The target was putative redox protein FMP46, mitochondrial, from Eremothecium, or possibly one domain of it: MSLLRTLQMQPRVITVFAEHANVGAASEILGALKTASGPKCKVQVSTMFPTLEQLIYMSEINRTAVAAQVPRLSELLQKPSFSEEFSSPLAQCTQDGVWRSQGGLWVDWEKRLLGADGQSVHELLGSSTMTID

The starting binder was an antibody Fv, with heavy (HC) and light (LC) variable domains: VH: QVQLKESGPGLVAPSQSLSITCTVSGFSLTSYAVHWVRQPPGKGLEWLGVISSGGRTYYNSALMSRLSINRDNSKSQVFLKLNSLQTDDTAIYYCARVLNPYVLALLYWGQGTLVTVSA VL: DIQMTQSPASLSASVGETVTITCRASENVYDFLAWYQHKQGKSPQLLVYNAKNLAEGVPSRFSGSGSGTQFSLKINSLQPEDFGSYYCQHDIQYPWTFGGGTKLEIK

Modelled complex:
Amino acid sequence: MSLLRTLQMQPRVITVFAEHANVGAASEILGALKTASGPKCKVQVSTMFPTLEQLIYMSEINRTAVAAQVPRLSELLQKPSFSEEFSSPLAQCTQDGVWRSQGGLWVDWEKRLLGADGQSVHELLGSSTMTID
Amino acid sequence: QVQLKESGPGLVAPSQSLSITCTVSGFSLTSYAVHWVRQPPGKGLEWLGVISSGGRTYYNSALMSRLSINRDNSKSQVFLKLNSLQTDDTAIYYCARVLNPYVLALLYWGQGTLVTVSA
Amino acid sequence: DIQMTQSPASLSASVGETVTITCRASENVYDFLAWYQHKQGKSPQLLVYNAKNLAEGVPSRFSGSGSGTQFSLKINSLQPEDFGSYYCQHDIQYPWTFGGGTKLEIK
């Protein structure tokens, strides 16, 4: 409850974590979200690494997809929430070897859906019977 | 001190249902996932399923049509139910708790309860 | 589902020897792998989590290594109390699966 309450007290939000919105997986994800998410949800891009609480929640949704994008995920999950990686610029995280360059993750916090490419947007949001009002 | 203890029926006939209760102490079920694992005689460990701290359940693919996991948080109890028992469901059944909410290795185990499915 | 393949299935060794048990995952599990010891009549005991971390109270003669799809558990200077079965298990995604086990017999 507390993680969802903290992250989702606002209107439904889909967050895209990406170093740059216009390259690689992030571009494909954002393009797919424009058609799939509809006008009832807010799509936001974060160029900052997740907080520890966000990373835990994302890992509960799809640990495999998160581990593929976040090298050394198991070590990061054991660090205190104040560790410098959390909420730090993704460009720095790429340099530090805890974010794969040109990659991205999208997360629908309310529906608990997560993926790393545009195809996953179509599969998961279509699969969840998109309720675009 | 974290403790888990299984309580089961011992002997059960085929085609009936198995119900096992895991009673926990030293932690809240809303803070830690609890898993079920069994070991048939002479065979290896088999993961059965989990109930997460948030109450969601996930099951072994081969057993999911017969298996359910529920809990009562106020009584600190987790329940395993396995329907349509067969003799190869004979096993020692364990409940176990994850190390912490983030590292999901199974650190704390109950003593196990033997369930024999025999005609 | 991810398959975990352990080898050897059984192993005999003398006290004082060093043994290595291996585990292969059918898919990349990164370092989300645990090792358990299971002695007859006892509950399983966590030895190693996240591939390389010793659980509290586990003797330093145990060590885990590997990542991705290939993992090993090494027991240095084998002791009589080390006999029993050993299992690897991934926790990257549900369902979880154990390896088939390795029975270690001490001469």

The site was mostly helical, comprising Ile56, Arg63, Thr64, Ala67, Ala68, Leu73, Ser74, Leu77 and Gln78, with Arg112 on a strand. Binder residues carry HC or LC, unlabelled residues are the target's, and numbering runs sequentially along each chain. Every structure, and every gain, loss or tie, was a computational estimate rather than a measurement.

We began in CDR-H3 with HC Y102H, replacing a tyrosine that rested against Ile56. Compared with the starting design, this candidate was predicted to reduce affinity sharply. It had no reliable pose, but the more polar imidazole was plausibly a poor partner for isoleucine.

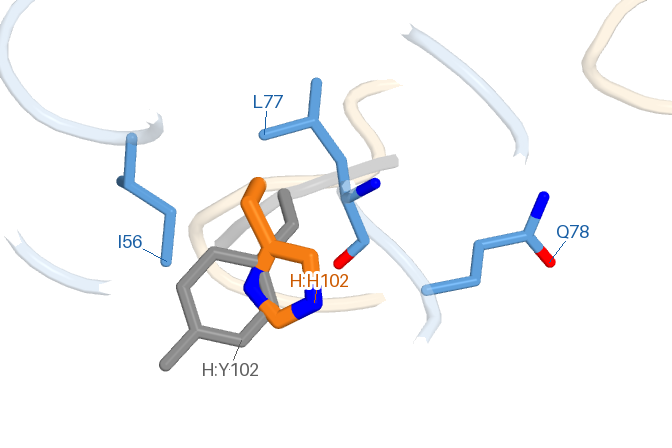
HC Y102H near Ile56, Leu77 and Gln78, with the old side chain gray, the new one orange and target residues blue. Dashes in these pictures mark polar contacts in a single prediction; the discussion ignores those that don't recur across predictions.

Next door, HC P101R replaced a proline with no steady target contact. This candidate was modelled to bind more tightly and became the current lead. The arginine lay against Ile56 and Glu60 and formed a salt bridge with the latter, while HC Tyr102 lost its hold on Ile56. The charge pairing may have helped, as may freeing the loop from proline.

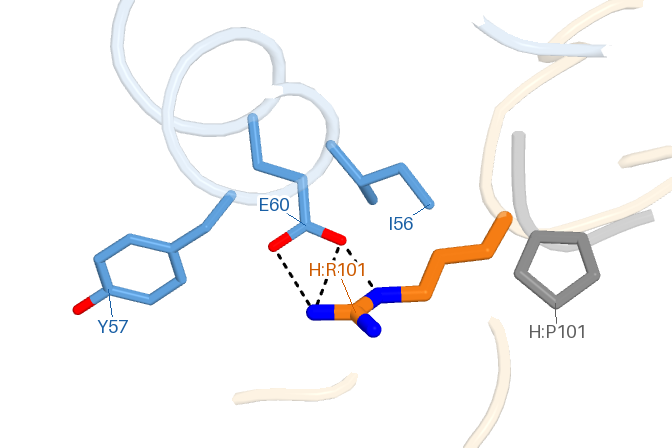
HC P101R with Ile56, Tyr57 and Glu60.

In that lead, HC Tyr102 touched Leu77 and Gln78 and made a backbone hydrogen bond to Arg63. When we made HC Y102V, predicted binding went up substantially, and this became the current lead, carrying both mutations. Valine kept the hydrogen bond and nestled against Ile56 and Leu77. A compact, nonpolar side chain apparently suited these aliphatic neighbours better than either ring.

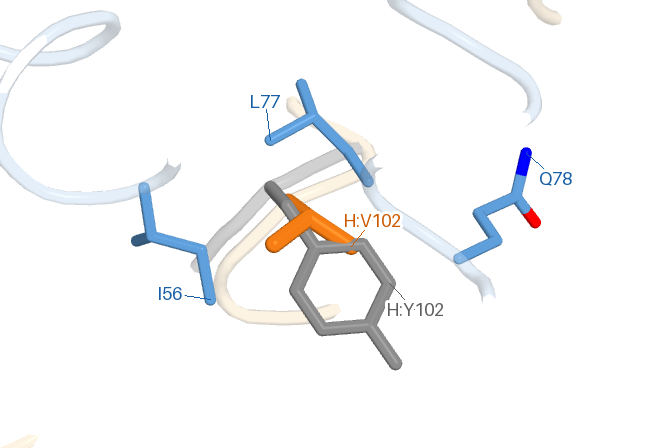
HC Y102V with Ile56, Leu77 and Gln78.

LC W96Y changed a CDR-L3 tryptophan that had no consistent contact with the target. Our calculations indicated that it was roughly neutral toward complex formation, so the lead stood. Tyrosine made no steady contact either, which probably explained the tie.

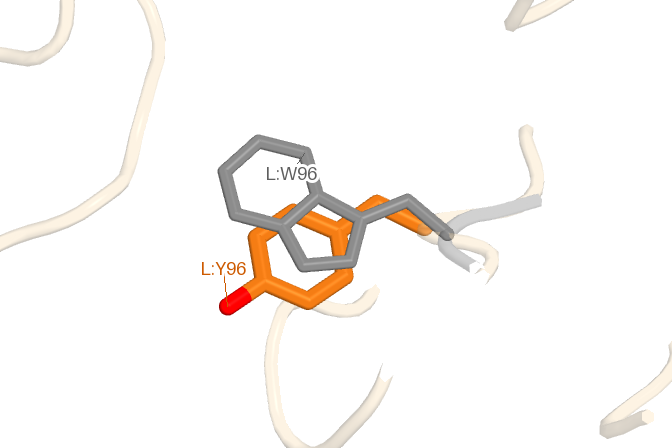
LC W96Y, with no target residue close enough to draw.

In the same loop, LC D91P replaced an aspartate that held Arg63 through a salt bridge and a backbone hydrogen bond. Against the current lead, it was predicted to reduce affinity greatly, and we set it aside. No dependable pose emerged. Proline has no charge and constrains the backbone, so it may have undermined both interactions.

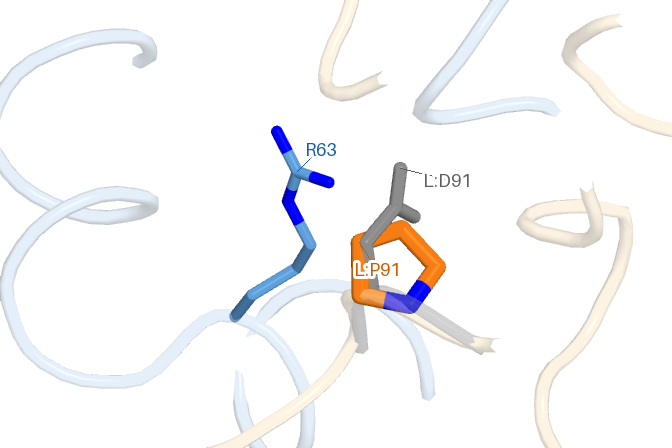
LC D91P overlaid on the lead's pose, with Arg63.

Over in CDR-H2, HC R56Y replaced an arginine lying against Arg112, one positive charge beside another. The candidate was modelled to bind much like the current lead, which we kept. Tyrosine also leaned on Arg112. Removing the like charge brought no clear gain, suggesting that any repulsion had cost little.

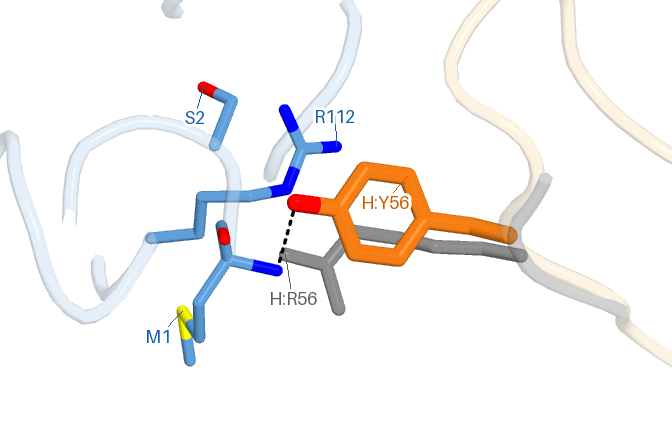
HC R56Y with Met1, Ser2 and Arg112.

LC F32R took us to CDR-L1, where phenylalanine sat against Arg63, Leu73 and Ser74. With this mutation, predicted binding went down steeply, and the lead stayed. The candidate could not be placed with confidence. It likely suffered from trading a nonpolar ring for a positive charge beside Arg63.

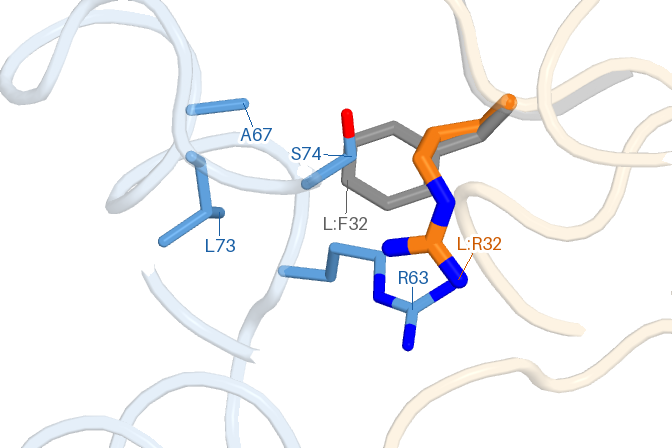
LC F32R overlaid on the lead's pose, with Arg63, Ala67, Leu73 and Ser74.

Nearby, LC Y30Q replaced a tyrosine covering Ala67 and Ala68. Our calculations indicated that it strongly disfavored complex formation, and it was dropped. Glutamine touched only Ala67. Alanines leave a shallow, nonpolar surface, which a broad ring presumably covered better than a flexible amide.

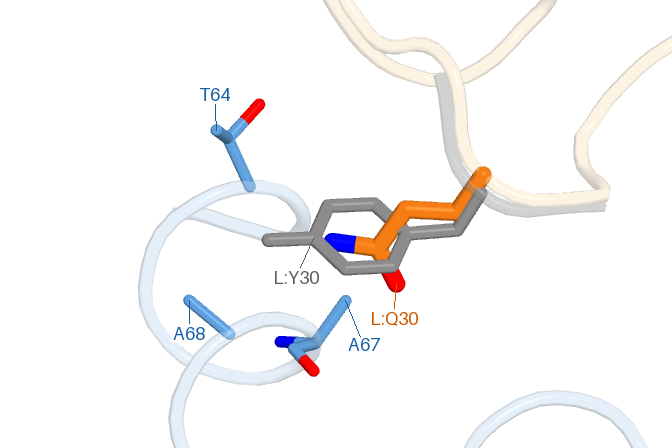
LC Y30Q with Thr64, Ala67 and Ala68.

LC F32V put a branched side chain in place of the ring contacting Arg63, Leu73 and Ser74. It was predicted to leave affinity far below the current lead's and was not kept. There was no trustworthy pose. Valine, although hydrophobic, was probably too short to span those three residues.

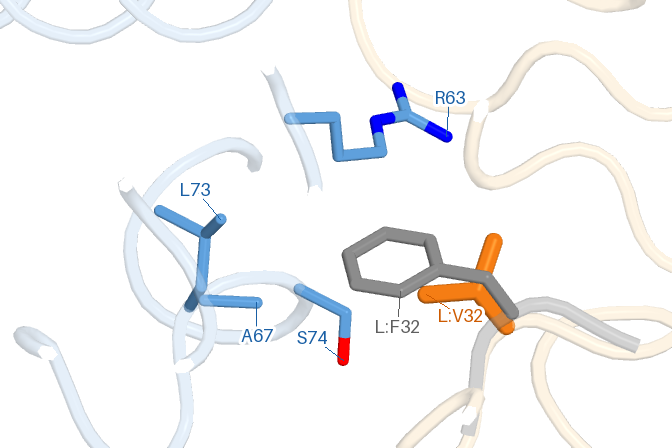
LC F32V overlaid on the lead's pose, with Arg63, Ala67, Leu73 and Ser74.

In the framework, LC Y49N replaced a tyrosine that only grazed Gln78. This candidate was expected to bind about as tightly as the current lead, which remained in place. Asparagine made no lasting target contact, so the original touch seemed to have contributed little.

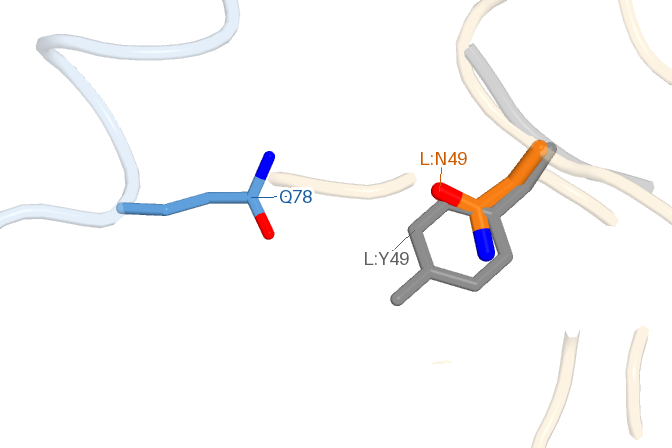
LC Y49N with Gln78.

LC F32Y added a hydroxyl to the ring that met Arg63, Leu73 and Ser74. When we made it, computed binding fell a long way, leaving the lead unchanged. Tyrosine still touched Arg63 and Ser74 and gained a hydrogen bond to the Ser74 backbone, but it lost Leu73, and the pose shifted. Accommodating the hydroxyl apparently cost more than the new bond repaid.

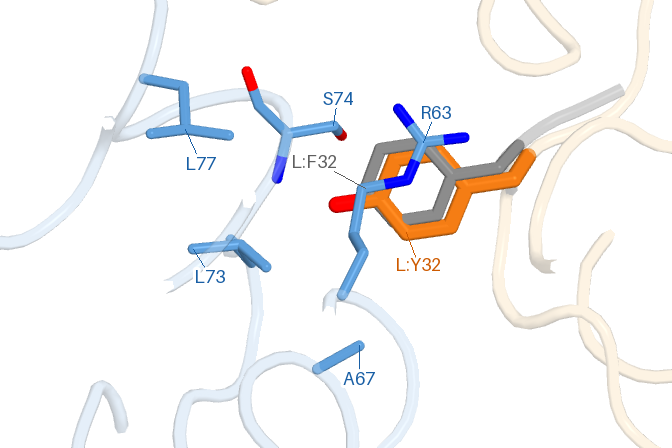
LC F32Y with Arg63, Ala67, Leu73, Ser74 and Leu77.

LC F32S exchanged that same phenylalanine for a small, polar residue. Our calculations indicated that it heavily disfavored complex formation, and we did not carry it forward. The pose was uncertain, but serine could hardly have replaced the ring's nonpolar surface against Leu73 and Arg63.

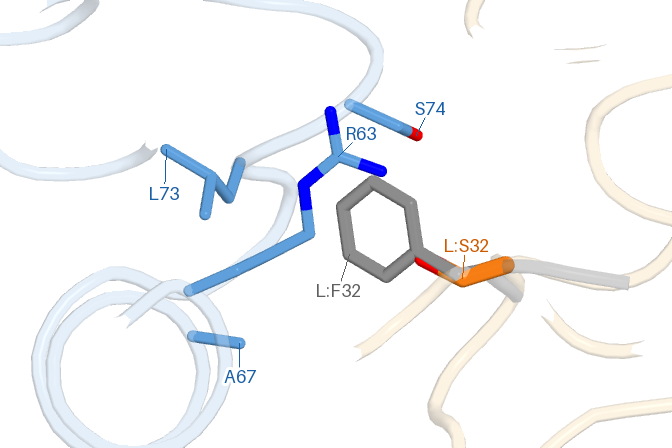
LC F32S overlaid on the lead's pose, with Arg63, Ala67, Leu73 and Ser74.

LC F32G removed the side chain facing Arg63, Leu73 and Ser74 altogether. Relative to the current lead, it was predicted to reduce affinity severely and was discarded. No convincing pose was found. Glycine presumably left a gap and may also have loosened the loop.

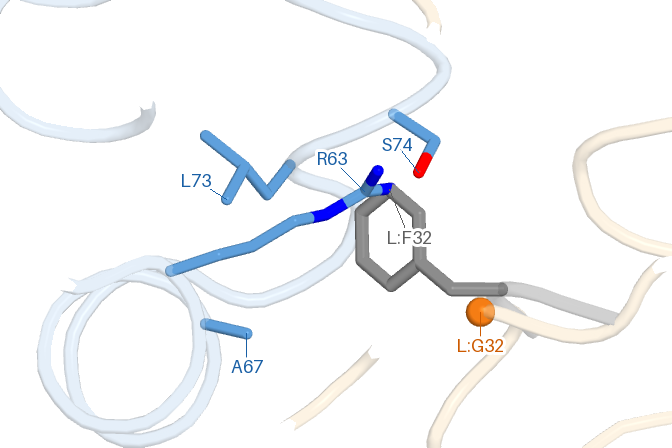
LC F32G with Arg63, Ala67, Leu73 and Ser74.

One position earlier, LC D31L replaced an aspartate hydrogen-bonded to Ser74. This candidate was modelled to bind far more loosely, so the lead held. Its placement was unreliable, but leucine's side chain cannot accept a hydrogen bond and probably left Ser74 without its partner.

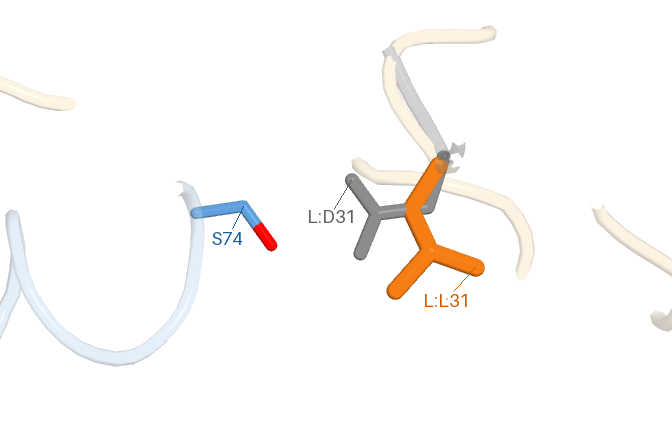
LC D31L overlaid on the lead's pose, with Ser74.

LC Y49V returned to the framework tyrosine that brushed Gln78. With this mutation, predicted binding essentially stayed put, as did the lead. Valine, like asparagine, made no steady contact, suggesting that this position was peripheral to the interface.

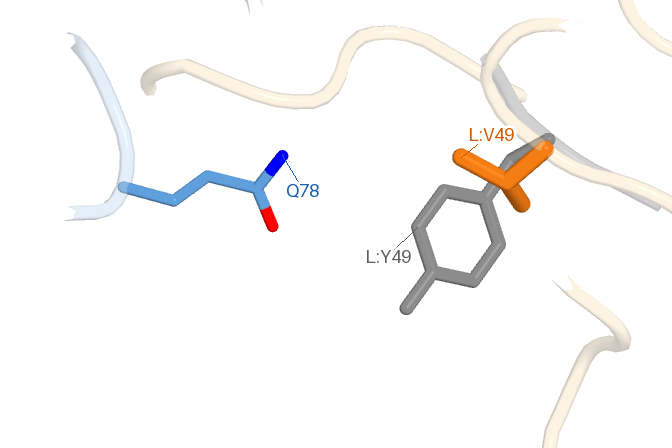
LC Y49V with Gln78.

Back in CDR-H3, HC L104M replaced a leucine pressed against Arg63. Our calculations indicated that it markedly disfavored complex formation, and it was not adopted. Methionine only skimmed Arg63, and HC Val102 lost its backbone hydrogen bond to that residue. Leucine's branched shape may have held the arginine and the loop in register.

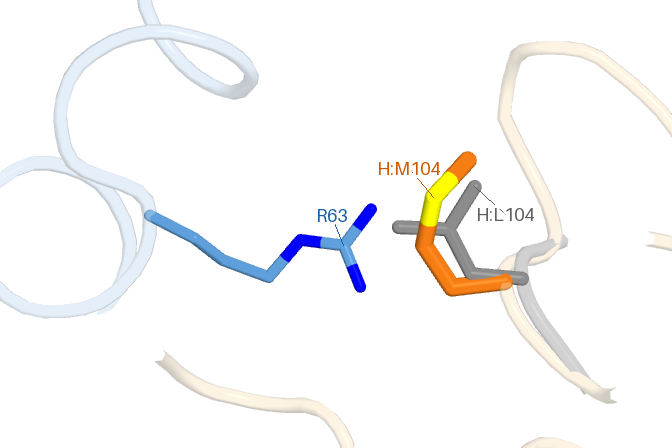
HC L104M with Arg63.

LC F32P substituted proline for the phenylalanine against Arg63, Leu73 and Ser74. It was predicted to reduce affinity drastically, and the current lead was retained. No pose could be trusted. Proline's small ring probably lacked the reach, and it may have distorted the loop.

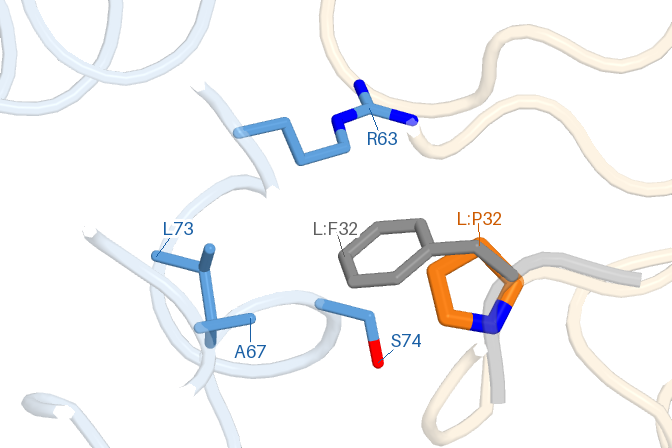
LC F32P overlaid on the lead's pose, with Arg63, Ala67, Leu73 and Ser74.

The best design overall therefore carried HC P101R and HC Y102V: VH: QVQLKESGPGLVAPSQSLSITCTVSGFSLTSYAVHWVRQPPGKGLEWLGVISSGGRTYYNSALMSRLSINRDNSKSQVFLKLNSLQTDDTAIYYCARVLNRVVLALLYWGQGTLVTVSA VL: DIQMTQSPASLSASVGETVTITCRASENVYDFLAWYQHKQGKSPQLLVYNAKNLAEGVPSRFSGSGSGTQFSLKINSLQPEDFGSYYCQHDIQYPWTFGGGTKLEIK

It was predicted to bind far better than the start, with a confidently modelled interface. HC Arg101 was not among its steady contacts, however, so the Glu60 salt bridge seen earlier could not be assumed to persist.

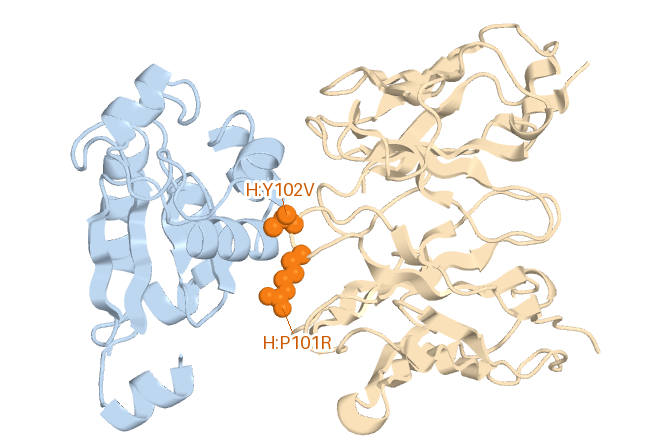
The final complex, target pale blue and binder pale orange, with side chains that differ from the start as orange spheres.

So what did this target want? The predictions favored surrounding Arg63 with an acid at LC Asp91, a branched hydrophobe at HC Leu104, the backbone of HC Val102 and the unadorned ring of LC Phe32, which also reached Leu73 and Ser74. They favored compact, nonpolar HC Val102 against Ile56 and Leu77, a broad ring at LC Tyr30 over Ala67 and Ala68, and a hydrogen-bond acceptor at LC Asp31 for Ser74. Arginine was preferred to proline at HC 101, for less certain reasons. HC Val103 and LC Asn50, Ile92 and Gln93 also made contact but went untested.

HC 56, LC 49 and LC 96 tolerated the mutations tried, without clear benefit. The predictions argued against histidine at HC 102, methionine at HC 104, glutamine at LC 30 and giving up either contacting aspartate. They also disfavored every replacement tried for LC Phe32, even one that added only a hydroxyl.